Side-chain swaps in a minibinder against a fungal GIT1 C-terminal domain protein

The target is an ARF GTPase-activating protein GIT1 C-terminal domain-containing protein from Agaricomycetes incertae sedis, possibly just one domain of it: MTNGSKSDSSATSEGPDEAWAELKAQTEAIVYAIQSVLSGVRSPTPSPTLNENLTQIMTIVSSIVAVCKDNFPPGAQTQGEEILCELGEHANKLSEVQAQTEVSKEARQVIAKSSFAVANAMKGLIKL

The starting binder has 86 residues: MEEEEEEIDEIEVEIVLIELLIFMLKEALKSGSSKEAKKAKIKMYSKKAKNIIKKLEEKGNNSKAVEKLEKELKKLYKELKKEEKN

Backbone model:
Amino acid sequence: MTNGSKSDSSATSEGPDEAWAELKAQTEAIVYAIQSVLSGVRSPTPSPTLNENLTQIMTIVSSIVAVCKDNFPPGAQTQGEEILCELGEHANKLSEVQAQTEVSKEARQVIAKSSFAVANAMKGLIKL
Amino acid sequence: MEEEEEEIDEIEVEIVLIELLIFMLKEALKSGSSKEAKKAKIKMYSKKAKNIIKKLEEKGNNSKAVEKLEKELKKLYKELKKEEKN
Repeated sequence: MTNGSKSDSSATSEGPDEAWAELKAQTEAIVYAIQSVLSGVRSPTPSPTLNENLTQIMTIVSSIVAVCKDNFPPGAQTQGEEILCELGEHANKLSEVQAQTEVSKEARQVIAKSSFAVANAMKGLIKL
Repeated sequence: MEEEEEEIDEIEVEIVLIELLIFMLKEALKSGSSKEAKKAKIKMYSKKAKNIIKKLEEKGNNSKAVEKLEKELKKLYKELKKEEKN
């Protein structure tokens, strides 16, 4: 049995520590983007800011997926991959709603539900 | 029921956002950043979390989840003040 071969990587590792630092930065960014999106869907007249904030969420999700997918702890790889799939799925739903020229009542519901799912998935990621 | 569902989703998102802000507070307390950078981030995250909690309470949402998060936020803010004075 070979134990302890991985113990030193956390002290000098740039990969997992850099991924963790980026995840923290993206967590801050996505909190603000989600708040802006929710404010935008409460208005009867959607603004250009709504579209920009939806794009921002999708960009942040793409960055998180790229940063995290190869940097999960060994015990968390399966759970982490499931969370990244959830993030991608709900980013796609936001992209589909963004393509609409009018923000319908149904589109507002999708935005709220998918924003929740993205935020909830982020909560799962930071707890790994 | 659908109208209630839409309001519930907004409340649930805001609760998760408070949880993420509390995470950012915890990370800022642990960081090796300068004292001034720590203080600025913690002040910003705390203010934002308090505003969300106040908004939820003004809507009459005083659920156990909101109360738990408010207590956790106050505990972390006390830890910050204790660390600064140390």

The site is helical. The binder's first helix lies along a hydrophobic strip that includes target Val31, Ile34, Leu38, Phe116 and Ile126, bordered by charged Lys24, Glu28, Arg42 and Lys123. Its second helix runs along one edge. All structures and binding outcomes here are computed, and nothing has been measured. Every swap is in the binder, and each variant is built on and compared with the best design so far.

1. The Glu19Gln/Leu21Phe/Phe23Glu variant's predicted affinity is maintained. Binder position 19 trades its salt bridge with target Lys123 for a hydrogen bond, and position 21 still meets target Val31. Binder position 23 leaves target Trp20, Lys24 and Ile126 for Lys127, suggesting its ring is dispensable. The starting design stays.

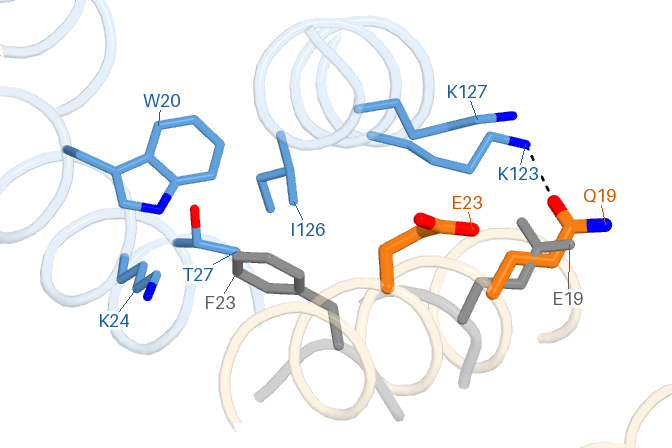
Phe23Glu and Glu19Gln near target Trp20, Lys123 and Lys127, with old side chains gray, new ones orange and target residues blue. These views use one predicted model apiece and draw its polar contacts as dashes; the text follows the consensus of the predictions, so the two can differ.

2. If Glu19Gln/Phe23Met were made, binding would probably be untouched. Binder Gln19 again hydrogen-bonds to target Lys123, while the flexible methionine lies against target Lys123, Ile126 and Lys127. Some packing on target Val31 disappears, with no evident net cost. Neither swap is kept.

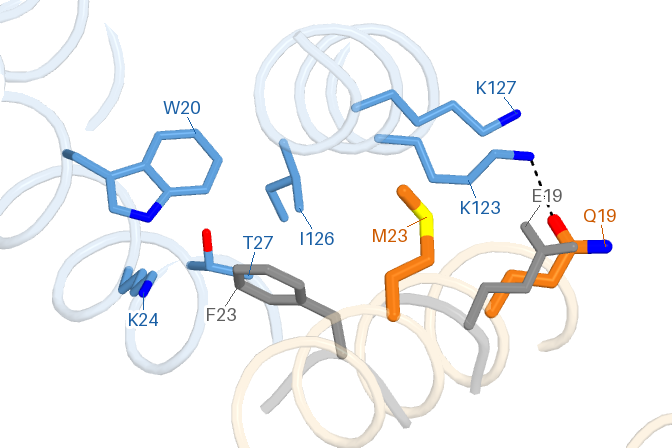
Phe23Met and Glu19Gln beside target Lys123, Ile126 and Lys127.

3. With Glu7Asp/Glu12Lys, the modelled complex seems more tightly bound. The contacts don't explain it: binder position 7 makes no lasting contact either way, and position 12 rests on target Phe116 before and after. Reducing the negative charge of a very acidic helix may help. Both swaps carry forward.

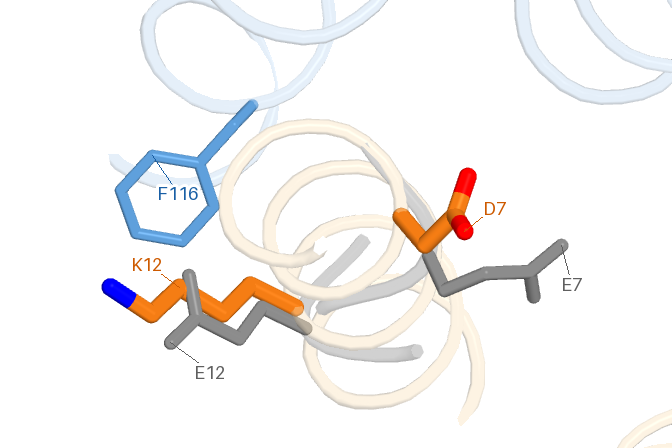
Glu12Lys and Glu7Asp, shown with target Phe116.

4. For Glu3Tyr/Phe23Tyr/Lys59Arg, the interface is predicted to bind no differently. Binder position 3 loses a hydrogen bond to target Gln109, and binder Tyr23 retains only target Ile126. Arginine at binder position 59 leaves a positive charge near target Arg42, just as lysine does. None is kept.

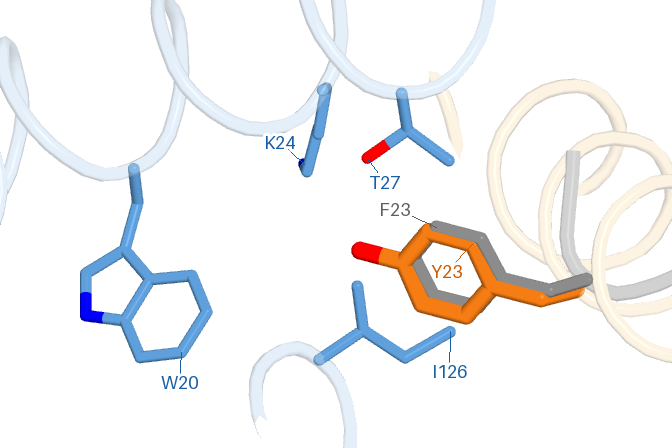
Phe23Tyr near target Trp20, Lys24 and Ile126.

5. Consider Glu3Pro/Ile52Leu. Relative to the best design so far, predicted affinity is neither raised nor lowered. Proline gives up the hydrogen bond to target Gln109, which again looks expendable, while the leucine in helix 2 makes fuller contact with target Gln35. The pair is set aside.

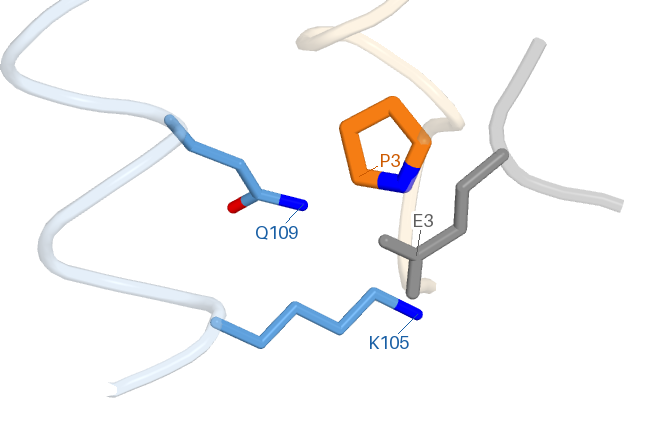
Glu3Pro near target Lys105 and Gln109.

6. If Glu19Gln/Lys48Met/Ile52Phe is introduced, the computed verdict is impaired binding. The methionine retains contact with target Tyr32 and the phenylalanine reaches target Val31 and Gln35, but binder Phe23 and Glu27 stop packing against target Lys24. Since Glu19Gln is tolerated in earlier variants, suspicion falls on helix 2, where a bulky ring might shift the fit. The swaps are dropped.

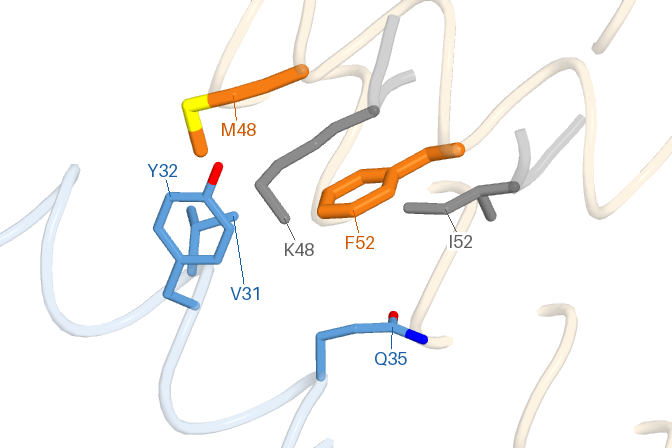
Lys48Met and Ile52Phe with target Val31, Tyr32 and Gln35.

7. The Val13Ala/Met24Leu/Lys48Glu variant's predicted affinity increases. Binder Ala13 keeps target Phe116 while losing Leu38 and Ser115, and binder Leu24 exchanges target Val31 for Lys24. Binder Glu48 stays against target Tyr32, and binder Lys55 gains a hydrogen bond to target Ser39. The small alanine may let the helix settle better, though no swap is tested alone. All three carry forward.

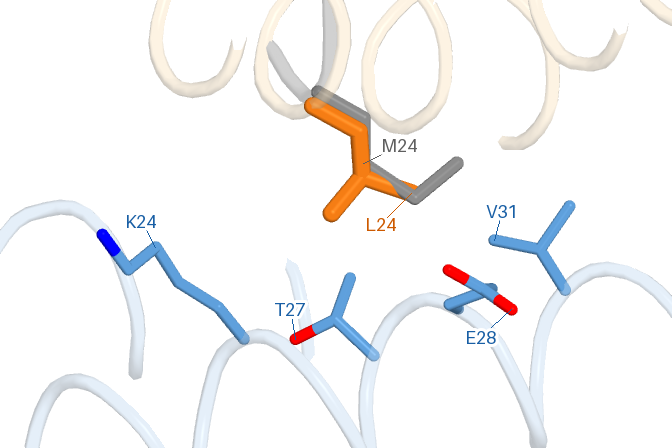
Met24Leu among target Lys24, Thr27, Glu28 and Val31.

8. Making Leu21Val/Met44Trp/Lys55Gln would probably compromise binding. The glutamine hydrogen-bonds to target Gln35, Ser39 and Arg42, and the tryptophan leans on target Tyr32, but the shorter valine hardly reaches target Val31. Polar contacts that compete with water may not repay lost hydrophobic packing. The variant is dropped.

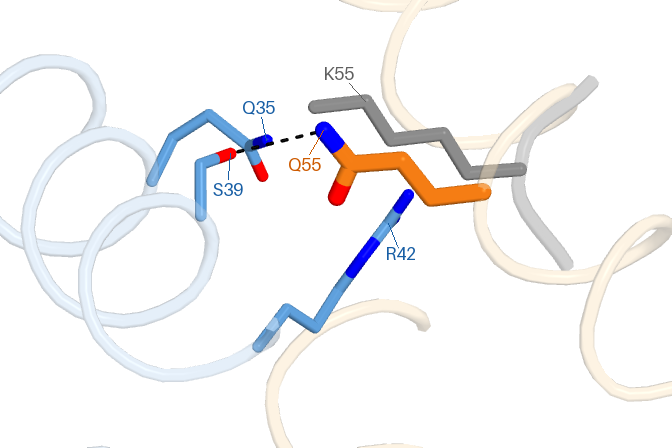
Lys55Gln with target Gln35, Ser39 and Arg42.

9. With Glu6Arg/Leu17Ile/Phe23Ile, the modelled complex seems just as tightly bound. Binder Arg6 lies against target Arg108, where repulsion may offset the packing. Binder Ile17 keeps only target Ile34, and binder Ile23 only target Ile126, so both positions appear to tolerate some lost contact. Nothing carries forward.

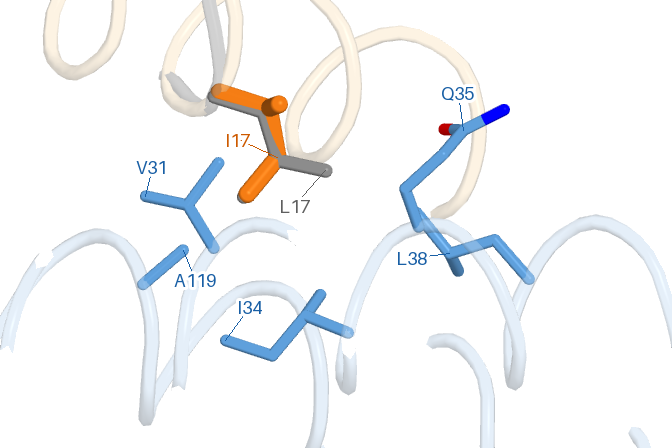
Leu17Ile facing target Val31, Ile34 and Gln35.

10. For Glu6Leu/Glu10Ile/Lys68Glu, the interface is predicted to bind better. Binder Leu6 now sits against target Arg108 and Gln109. Binder position 10 trades its salt bridge with target Arg42 for packing on that residue and Leu38, which binder Ala13 also reaches. Extending the hydrophobic face plausibly helps, since even arginine offers a nonpolar stem. Binder Glu68 makes no stable contact, though a charge effect is possible. All three are kept.

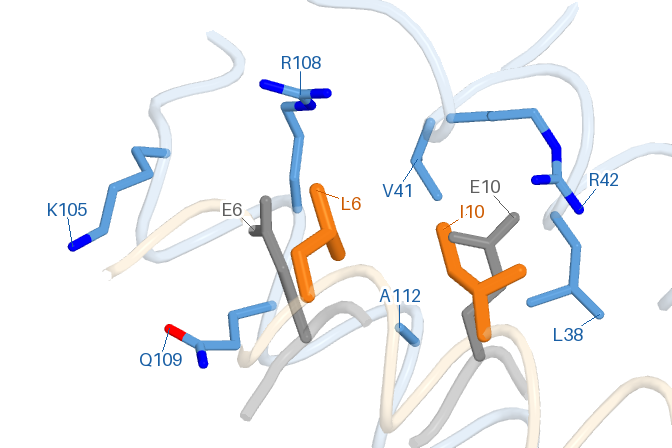
Glu6Leu and Glu10Ile with target Leu38, Arg42, Arg108 and Gln109.

11. Take Ser33Glu/Ala37Ile/Lys55Ile. Expected affinity is level with the best design so far. Binder positions 33 and 37 lie outside the interface. Binder Ile55 removes a positive charge near target Arg42 but only grazes the target, so that repulsion may matter little. The swaps are not kept.

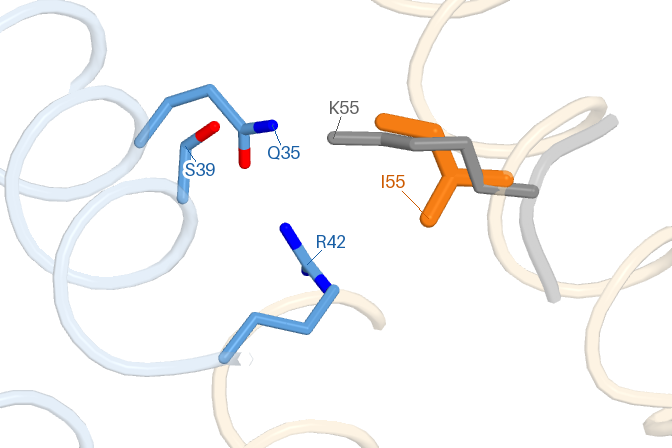
Lys55Ile near target Gln35, Ser39 and Arg42.

12. If Leu25Met/Met44Lys/Asn86Gln is introduced, the prediction is no change in binding. Only binder Lys44 engages the target, forming a salt bridge with its Glu28. An ion pair at the rim may barely cover the cost of shedding water. This variant is also set aside.

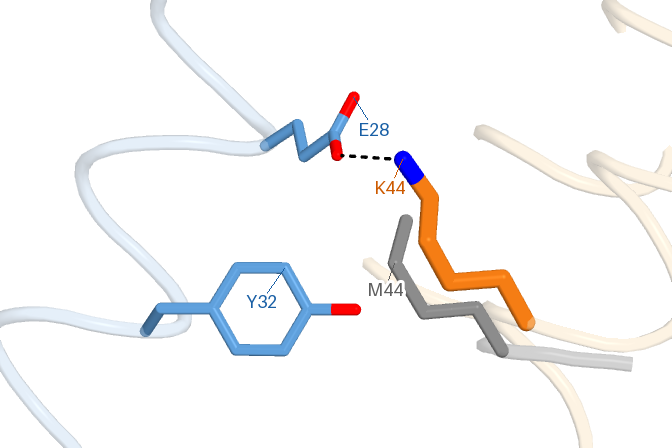
Met44Lys beside target Glu28 and Tyr32.

13. The Leu17Trp/Glu19Trp variant's predicted affinity decreases sharply. Binder Trp17 keeps the leucine's partners and adds a hydrogen bond to the backbone of target Val31. Binder Trp19 spreads over target Lys123, Ile126 and Lys127, without the salt bridge. Despite the added contacts, one or both rings may be too large for closely packed helices. Both are dropped.

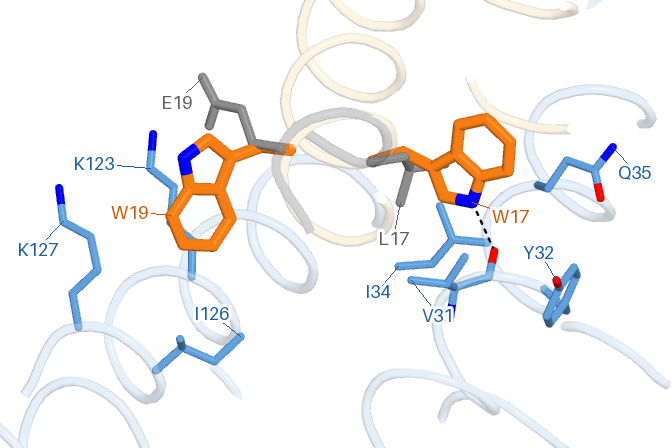
Leu17Trp and Glu19Trp with target Val31, Ile34, Lys123 and Ile126.

14. If Ile10Val/Ala13Gln/Leu24Phe were made, binding would probably be severely compromised. Binder Val10 no longer reaches target Leu38, while binder Phe24 keeps target Thr27 and Glu28. Binder Gln13 hydrogen-bonds to the backbone of target Ala112, but binder Asp9 loses target Ala112 and Lys113. The larger side chains may be lifting helix 1 away. None is kept.

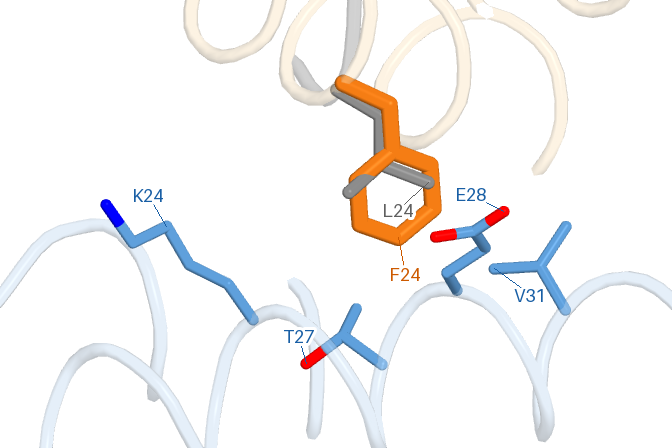
Leu24Phe among target Lys24, Thr27, Glu28 and Val31.

15. With Glu27Tyr/Tyr45Lys/Ile52Thr, the modelled complex seems much more loosely bound. Each swap removes something from the binder: position 27 loses its salt bridge with target Lys24, position 45 its hydrogen bond and packing with target Glu28, and position 52 its contact with target Gln35. These edge contacts seem important as a group, though their shares can't be separated. The variant is discarded.

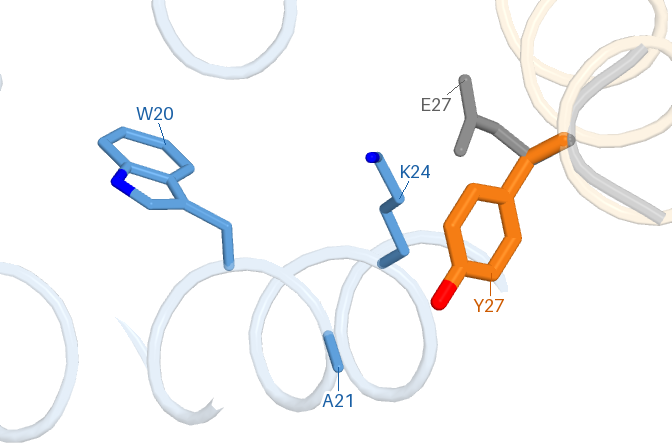
Glu27Tyr near target Trp20, Ala21 and Lys24.

16. For Lys12Arg/Ala13Tyr/Glu14Lys, the interface is predicted to bind far worse. Binder Arg12 stays on target Phe116, but binder Lys14 replaces a salt bridge to target Arg42 with a like-charge pairing. Binder Tyr13 reaches among target Ile34, Leu38, Ala112, Ser115 and Phe116, while binder Leu6, Asp9 and Leu20 each lose contact elsewhere. Wedging and repulsion could both contribute, and the swaps are dropped.

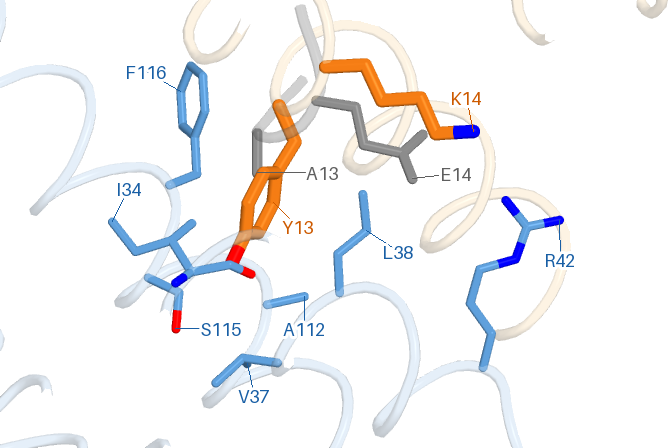
Ala13Tyr and Glu14Lys with target Ile34, Leu38, Arg42 and Phe116.

The best design overall is variant 10, which accumulates Glu6Leu/Glu7Asp/Glu10Ile/Glu12Lys/Val13Ala/Met24Leu/Lys48Glu/Lys68Glu. It is predicted to bind far better than the start, with a confidently modelled interface.

Its sequence is: MEEEELDIDIIKAEIVLIELLIFLLKEALKSGSSKEAKKAKIKMYSKEAKNIIKKLEEKGNNSKAVEELEKELKKLYKELKKEEKN

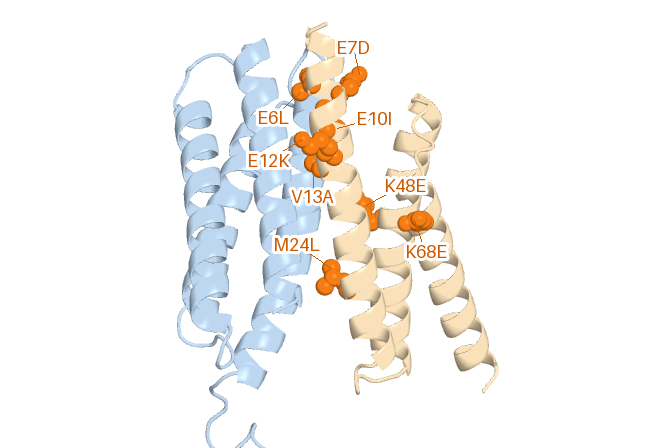
The final complex, with the target pale blue, the binder pale orange and side chains that differ from the start as orange spheres.

Against this target, the predictions favor a first helix with a long face of modest-sized hydrophobic side chains. Binder Leu6 and Ile10 cover target Arg108, Leu38 and Arg42, a small Ala13 faces target Phe116, and binder Val16, Leu17, Leu20, Leu21 and Leu24 continue along the strip. Around that face, they favor keeping binder Glu14, Glu19 and Glu27 opposite target Arg42, Lys123 and Lys24, although glutamine can serve at 19. On helix 2, they favor retaining binder Tyr45 against target Glu28, with isoleucine or leucine at 52.

Binder positions 3 and 23 look permissive, and extra polar contacts from 44 or 55 bring no evident gain. Because the swaps come in groups, individual blame is an inference, but the predictions argue against bulky residues at binder position 13, tryptophans at 17 and 19 together, shorter side chains at 10 or 21, a positive charge at 14, and stripping the edge contacts at 27, 45 and 52.